Scientist: This site on a Rieske domain-containing protein from Thermoplasmatales mixes hydrophobic side chains, a lysine and exposed backbone. How can a nanobody cover the greasy parts while satisfying the polar groups?

The target is: MTWRKILGIKALENSGNHVSINLGDGKVVFITKQNGKLYGINGICSHLKCILGNVSEDGKHVICPCHNAKFELDTGKMVEPPFIAPQTPMEKYTLETYNLREEGNFIEIEE

The starting nanobody is: EVQLVESGGGVVQPGGSLRLSCAASGFTGSIFIMYWYRQAAGIERELIASIFYNGFAEYVDSVKGRFTISRDNSENTMYLQMNSLRAEDTGLYYCASYGFIGNIIRGGYIKYWGQGTLVTVSS

The two are predicted to dock like this:
């Protein structure tokens, strides 16, 4: 278990409290701070690999910009399918979530 | 400055083929993922294909088996080989990418668009 610095806290704030970070090795994490809580979720939409995304008005979901698939920030579960109806069940689109913390002036991801 | 420039569009008969190119310049580092969109008259732009810098590609169902996206990272150029063209493939084709600052990807919207190249499929 290790923690990796990935973003300055001010960089997140200056990006509207949400941003995607290229971690290398084909991994992207979407990061947002909502109501004082940090969320980290796979930043590559499971449908057609668009980079996530915008946070819903309720602060609880991330929306894929390409076909509007919607995912819970807490769990990664797809709660609204893309508007191009896929044949694959929604549960197969679940995105991995990550543990994040604030440490000093930085956000860290647990690897 | 970041630029995307499409080329290769033209008029072609149904069943014909075209190869589109998108030359990218002004990006710092590798372009993680690039996209082809198309826009028919009166319709919003639609994503049709994506390609990661390692060559892994995805397609919408309407073009699978007929279109092939590829890229040449040494030339910062992306291609779309379009085969078995149909009248409904007519439209303006755009290449697109997200904005990057170091490892930060400005997801949520496509920042960079080309001006588009016109493909007309008609008898």
């Amino acid at each position: 278990m290790t923690w990796r610095k990935i973003l300055g806290i001010k960089a997140l704030e200056n990006s509207g409290n949400h941003v995607s970070i290229n971690l290398g090795d084909g991994k992207v994490v979407f990061i947002t701070k909502q109501n004082g809580k940090l969320y980290g979720i796979n930043g590559i939409c499971s449908h057609l690999k668009c980079i996530l995304g915008n946070v819903s008005e309720d602060g609880k979901h991330v929306i894929c910009p390409c076909h509007n698939a919607k995912f819970e920030l807490d769990t990664g579960k797809m709660v609204e399918p893309p508007f191009i109806a896929p044949q694959t069940p929604m549960e197969k689109y679940t995105l991995e979530t990550y543990n994040l913390r604030e440490e000093g002036n930085f956000i860290e991801i647990e690897e | 400055e970041v630029q995307l420039v499409e080329s290769g569009g033209g008029v072609v008969q149904p069943g014909g083929s075209l190869r589109l190119s998108c030359a990218a310049s002004g990006f710092t580092g590798s372009i993680f993922i690039m996209y082809w969109y198309r826009q028919a008259a009166g319709i919003e732009r639609e994503l049709i294909a994506s390609i990661f810098y390692n060559g892994f590609a995805e397609y919408v169902d309407s073009v699978k088996g007929r279109f092939t996206i590829s890229r040449d990272n040494s030339e910062n150029t992306m291609y779309l080989q379009m085969n078995s063209l149909r009248a409904e493939d007519t439209g303006l084709y755009y290449c697109a990418s997200y904005g990057f600052i170091g490892n930060i990807i400005r997801g949520g919207y496509i920042k960079y668009w080309g001006q588009g190249t016109l493909v007309t499929v008609s008898s």

Colleague: All structures and binding effects here are computed, not measured. Numbering runs sequentially along each chain, without an antibody scheme. The binder's CDR1 and CDR2 meet the target loop from Leu48 to Ile51, while CDR3 pairs with a target strand at Ser20 and Asn22.

Scientist: What do the binder mutations Phe32Val and Tyr98Leu do?

Colleague: They are predicted to diminish binding sharply. In CDR1, Phe32 covers target Val28, Ile44 and Ile51; in CDR3, Tyr98 rests on that same Ile51 and hydrogen-bonds to its backbone. The mutant cannot be placed reliably, and either mutation could be responsible.

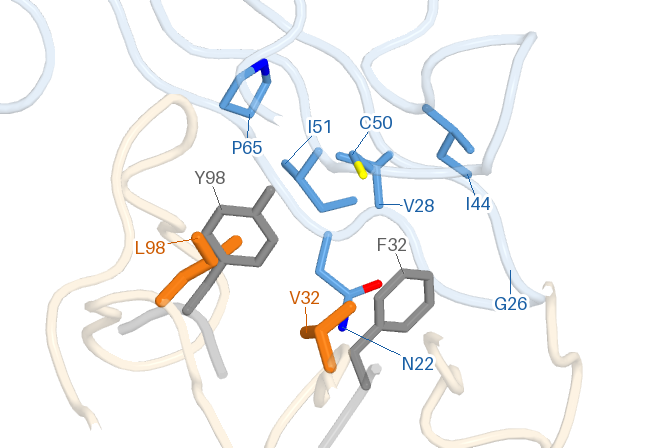
Phe32Val and Tyr98Leu near target Val28, Ile44 and Ile51, with old side chains gray, new ones orange and target residues blue. Only one of the repeated predictions is pictured each time, with dashes for its possible hydrogen bonds; a bond that most other predictions lack is treated as absent in the text.

Scientist: What about Ser50Phe, Tyr59Phe and Ile105Val?

Colleague: The predicted effect is strongly negative. In CDR2, Ser50 hydrogen-bonds to the backbone of target Leu48, a residue Tyr59 only grazes. CDR3's Ile105 covers target Val28 and Ile51. No dependable pose emerges, but phenylalanine at 50 lacks the hydroxyl and may crowd the loop.

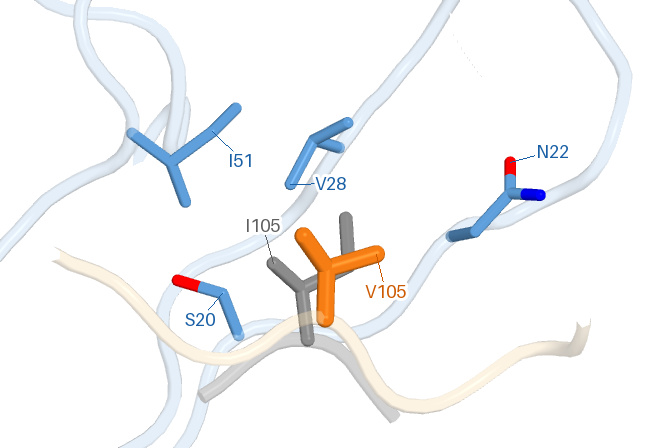
Ile105Val near target Ser20, Val28 and Ile51.

Scientist: And Gly107Gln?

Colleague: This mutant is expected to be a weaker binder. Gly107 in CDR3 skims target Ile51, Leu52 and Gly53. Glutamine's placement is uncertain; there may be little room for a side chain.

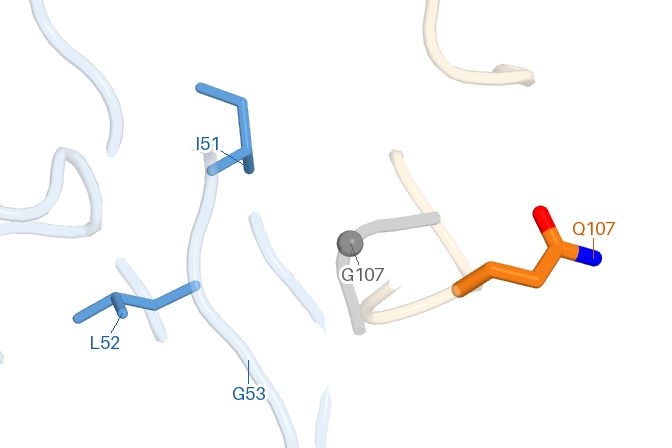
Gly107Gln near target Ile51, Leu52 and Gly53.

Scientist: How does Tyr98His with Gly107Ala fare?

Colleague: The predicted effect is negative, and the new contacts are unclear. Histidine shortens the side chain facing target Ile51, while alanine restricts CDR3's backbone. This fits a preference for glycine at 107 without isolating it.

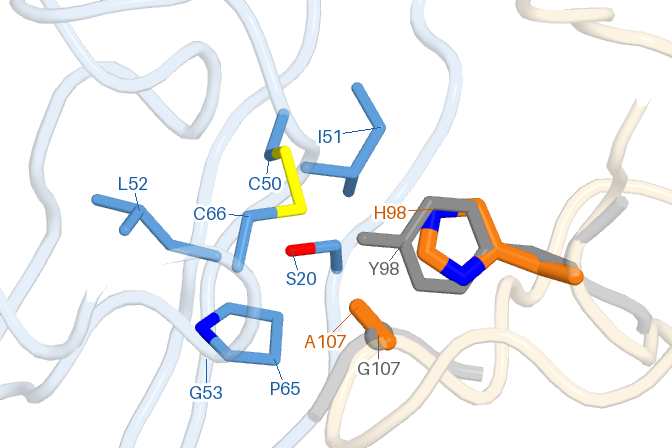
Gly107Ala and Tyr98His near target Ile51, Gly53 and Pro65.

Scientist: Suppose Tyr98Leu, Asn103Phe and Gly108Ser come together.

Colleague: That is expected to be a far weaker binder, with no trustworthy pose. In CDR3, Asn103 and Gly108 use their backbones to hydrogen-bond to target Asn22 and Asn54, respectively. New side chains could disturb those bonds by reshaping the loop, though Tyr98Leu may also contribute.

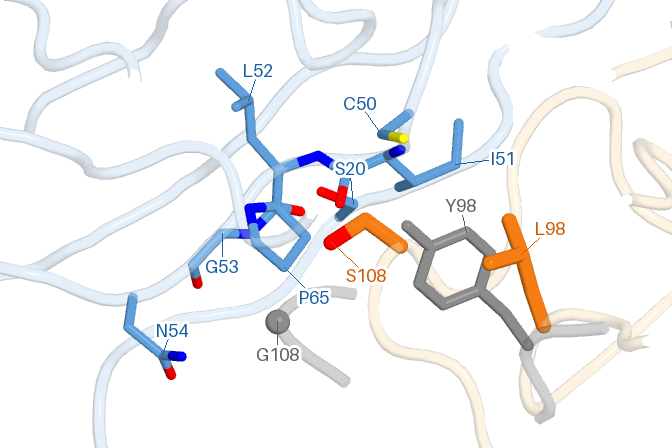
Gly108Ser and Tyr98Leu, overlaid on the earlier design's pose, near target Ile51 and Asn54.

Scientist: What does Phe52Leu do?

Colleague: It is predicted to boost binding, giving the best design so far. In CDR2, Phe52 lies against target Ile44 and Lys49, whereas leucine makes no lasting contact. However, neighboring binder Tyr53 now meets target Gly26 and hydrogen-bonds to its backbone. The smaller residue may let CDR2 settle differently.

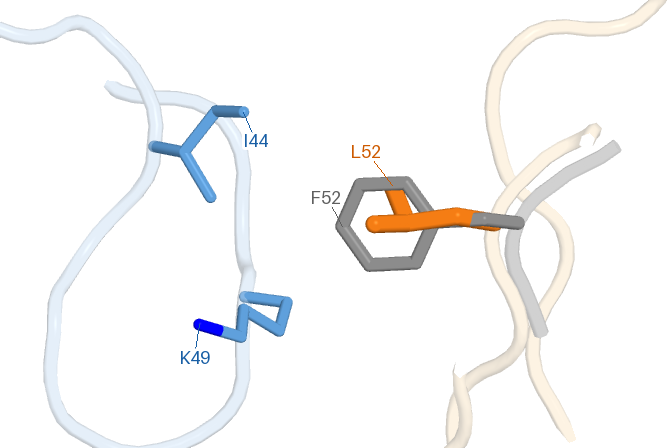
Phe52Leu near target Ile44 and Lys49.

Scientist: Keeping Leu52, what about Phe32Val, Tyr53Arg and Asn103Gln?

Colleague: The predicted effect is large and negative. Two binder rings disappear: Phe32 from the target's hydrophobic patch and Tyr53 from target Gly26. Position 103 also changes beside target Asn22. Without a credible pose, the cause stays open.

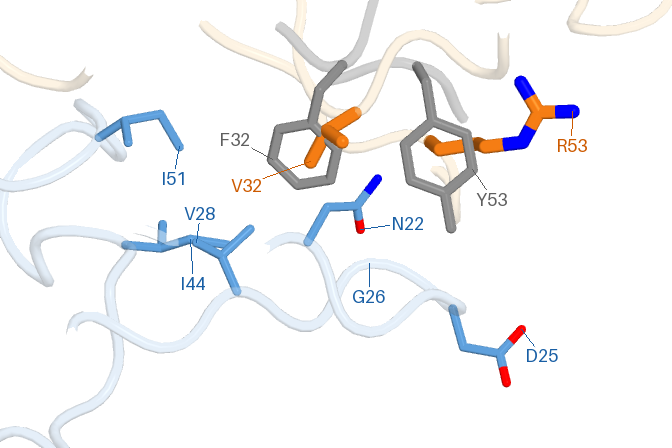
Phe32Val and Tyr53Arg near target Gly26, Val28 and Ile44.

Scientist: And Tyr98Trp alone?

Colleague: It is predicted to diminish binding greatly. Tyrosine's contacts with target Ile51 give way to an unresolved arrangement. The broader indole ring may not fit beside this loop.

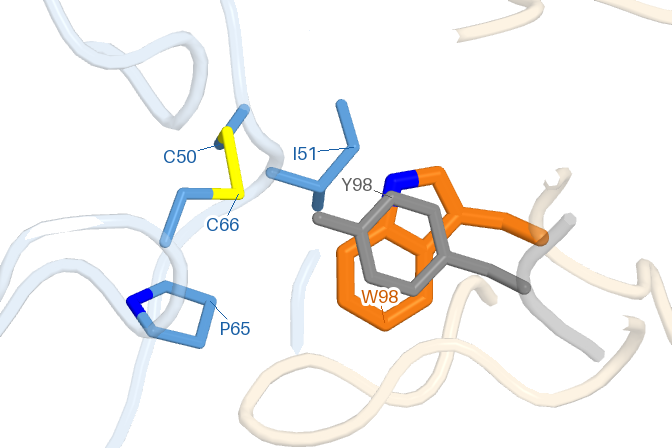
Tyr98Trp near target Cys50, Ile51 and Pro65.

Scientist: What happens with Ser50Asp and Tyr98Gly?

Colleague: A much weaker binder is expected, and its placement is unreliable. Glycine removes the side chain touching target Ile51. Charged aspartate cannot donate a hydrogen bond as serine can, and may be costly to bury against target Leu48.

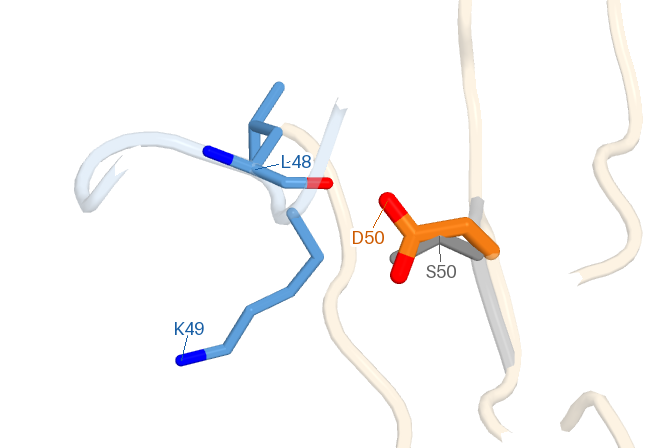
Ser50Asp, overlaid on the earlier design's pose, near target Leu48 and Lys49.

Scientist: How about Tyr98Phe, Arg106Gln and Gly108Ser?

Colleague: Together they are predicted to diminish binding severely. CDR3's Arg106 has no regular partner, but Gly108 hydrogen-bonds to target Ile51 and Asn54. Serine may distort that turn, and phenylalanine lacks Tyr98's hydroxyl. No clear pose helps separate these effects.

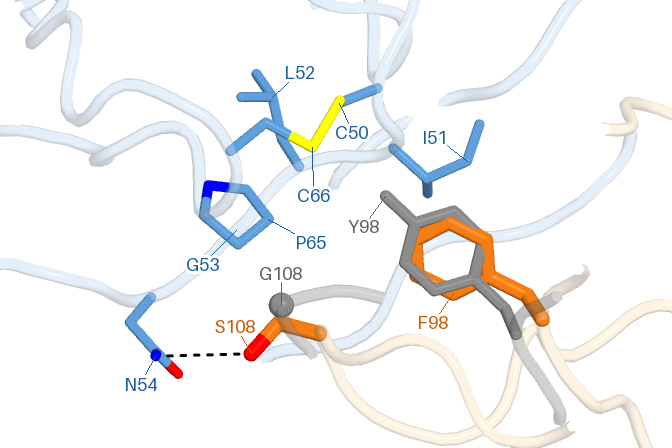
Gly108Ser and Tyr98Phe near target Ile51 and Asn54.

Scientist: What does Ile33Leu do?

Colleague: Its predicted effect is negative. In CDR1, isoleucine touches target Lys49 and Ile51, while leucine keeps only Ile51. Binder Phe32 also loses target Ile51, and Gly108 its bond to target Asn54, although Glu58 gains a salt bridge to target Lys49. Side-chain branching seems to matter here.

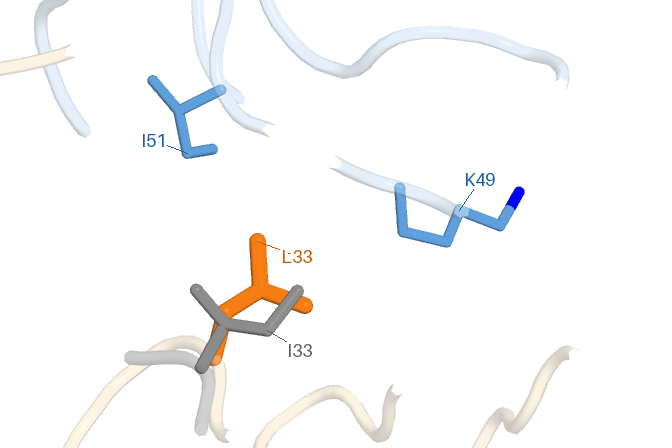
Ile33Leu near target Lys49 and Ile51.

Scientist: And Tyr35Ile with Asn103Leu?

Colleague: This mutant is expected to be a far weaker binder. CDR1's Tyr35 sits against target Cys50 and hydrogen-bonds to target Lys49's backbone, which isoleucine's side chain cannot do. That may matter, but the pose is uncertain and position 103 changes too.

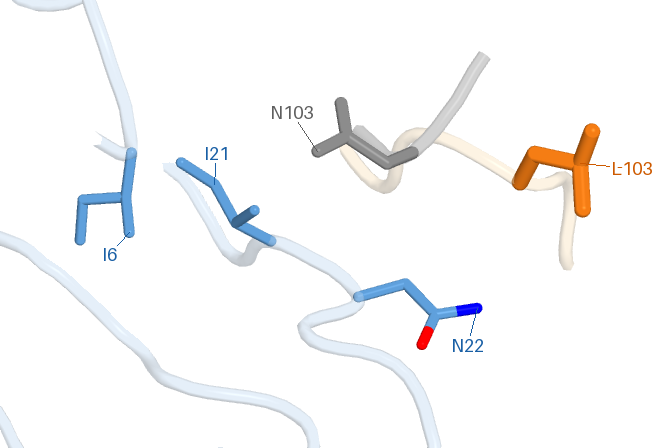
Asn103Leu near target Ile21 and Asn22.

Scientist: What about Phe32Leu and Glu58Asp?

Colleague: The predicted effect is positive, so both join the best design so far. In CDR2, Glu58 merely touches target Lys49; the shorter aspartate forms a salt bridge with it and also meets target Leu48. Binder Tyr35, Ser50 and Leu52 gather around that lysine. Leu32 keeps only target Gly26, giving up the hydrophobic patch. Enclosing the lysine may outweigh this loss, though neither mutation is isolated.

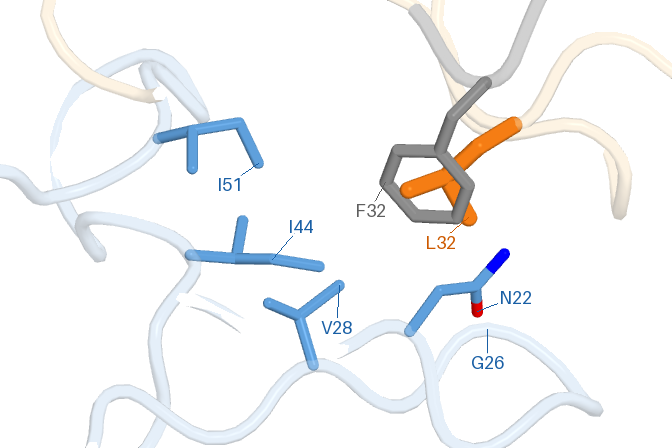
Phe32Leu near target Gly26, Val28 and Ile51.

Scientist: From there, what do Asp58Trp and Tyr98Lys do?

Colleague: They are predicted to diminish binding steeply, leaving no convincing pose. Tryptophan removes the charge paired with target Lys49, and the new lysine brings a charge near hydrophobic target Ile51. Either could be unfavorable.

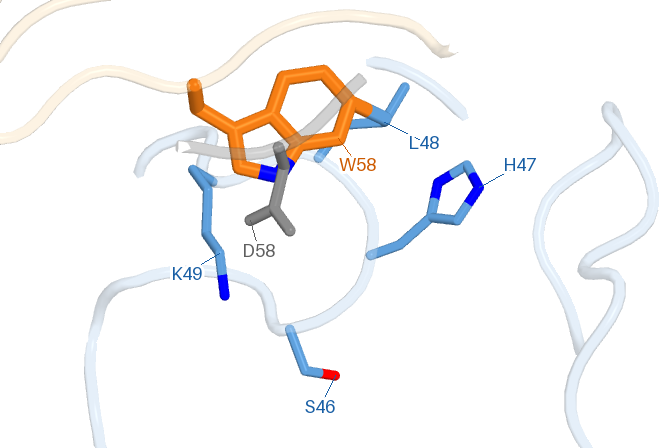
Asp58Trp near target Leu48 and Lys49.

Scientist: And Tyr53Leu with Asp58Ala?

Colleague: A weaker binder is expected. Leu53 loses tyrosine's contacts with target Asp25 and Gly26. Ala58 still touches target Leu48 and Lys49 but forms no salt bridge. Both losses plausibly contribute.

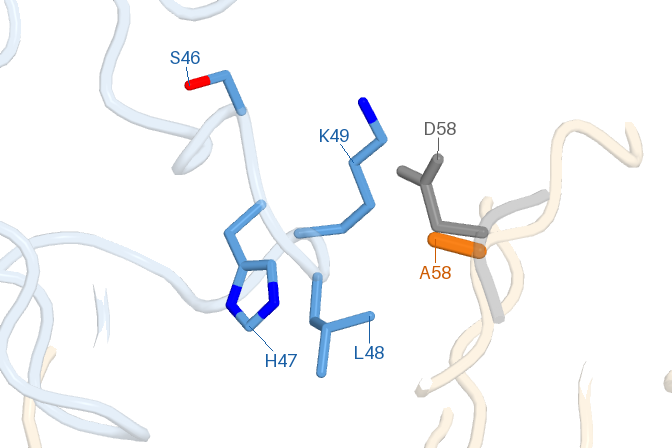
Asp58Ala near target Leu48 and Lys49.

Scientist: How do Phe56Trp, Tyr98Pro and Arg106Leu fare?

Colleague: They are predicted to boost binding, and all are kept. In CDR2, Phe56 only brushes target Lys49, whereas tryptophan lies against it. Pro98 gives up the hydrogen bond and most contact with target Ile51, and position 106 still has no consistent partner. Meanwhile, binder Ile33 regains target Ile51 and Leu52 reaches target Ile44. Better packing may compensate, but no single mutation can take the credit.

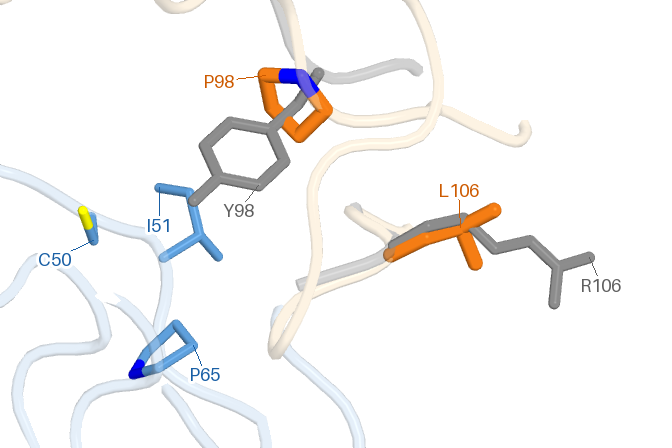
Tyr98Pro and Arg106Leu with target Cys50, Ile51 and Pro65.

Scientist: Which design is best overall?

Colleague: This one, carrying Phe32Leu, Phe52Leu, Phe56Trp, Glu58Asp, Tyr98Pro and Arg106Leu. It is expected to be a much stronger binder than the start, with moderate confidence in its modelled interface.

Its sequence is: EVQLVESGGGVVQPGGSLRLSCAASGFTGSILIMYWYRQAAGIERELIASILYNGWADYVDSVKGRFTISRDNSENTMYLQMNSLRAEDTGLYYCASPGFIGNIILGGYIKYWGQGTLVTVSS

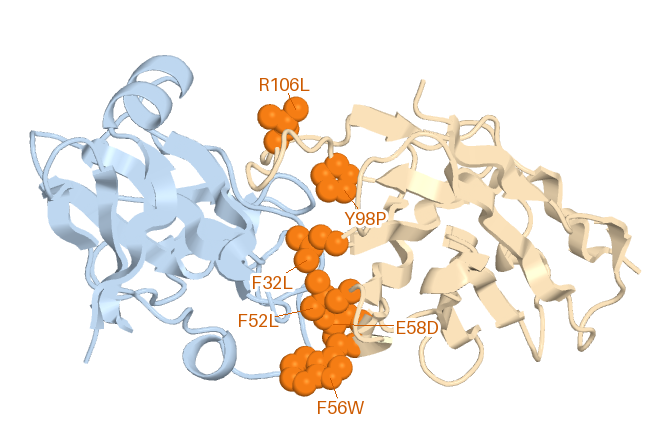
The final complex, with the target pale blue, the binder pale orange and side chains that differ from the start as orange spheres.

Scientist: So what does this target want from a binder?

Colleague: The predictions favor surrounding target Lys49, with a short acid at binder position 58 for its charge and Ile33, Tyr35, Leu52 and Trp56 for packing. They also favor hydrogen bonds to target backbone from binder Tyr35, Ser50 and Tyr53. In CDR3, the backbones of Asn103, Ile105 and Gly108 pair with the target's, while Ile104 and Ile105 cover hydrophobic strand residues. Framework Leu47 covers target Leu48, Cys66 and His67.

They disfavor leucine at binder position 33, glutamine at 107 and tryptophan at 98, although Tyr98 is replaceable in at least one combination. More tentatively, since those mutants carry several changes, they argue against losing the acid at 58, the hydroxyls at 35, 50 and 53, or the glycine at 108.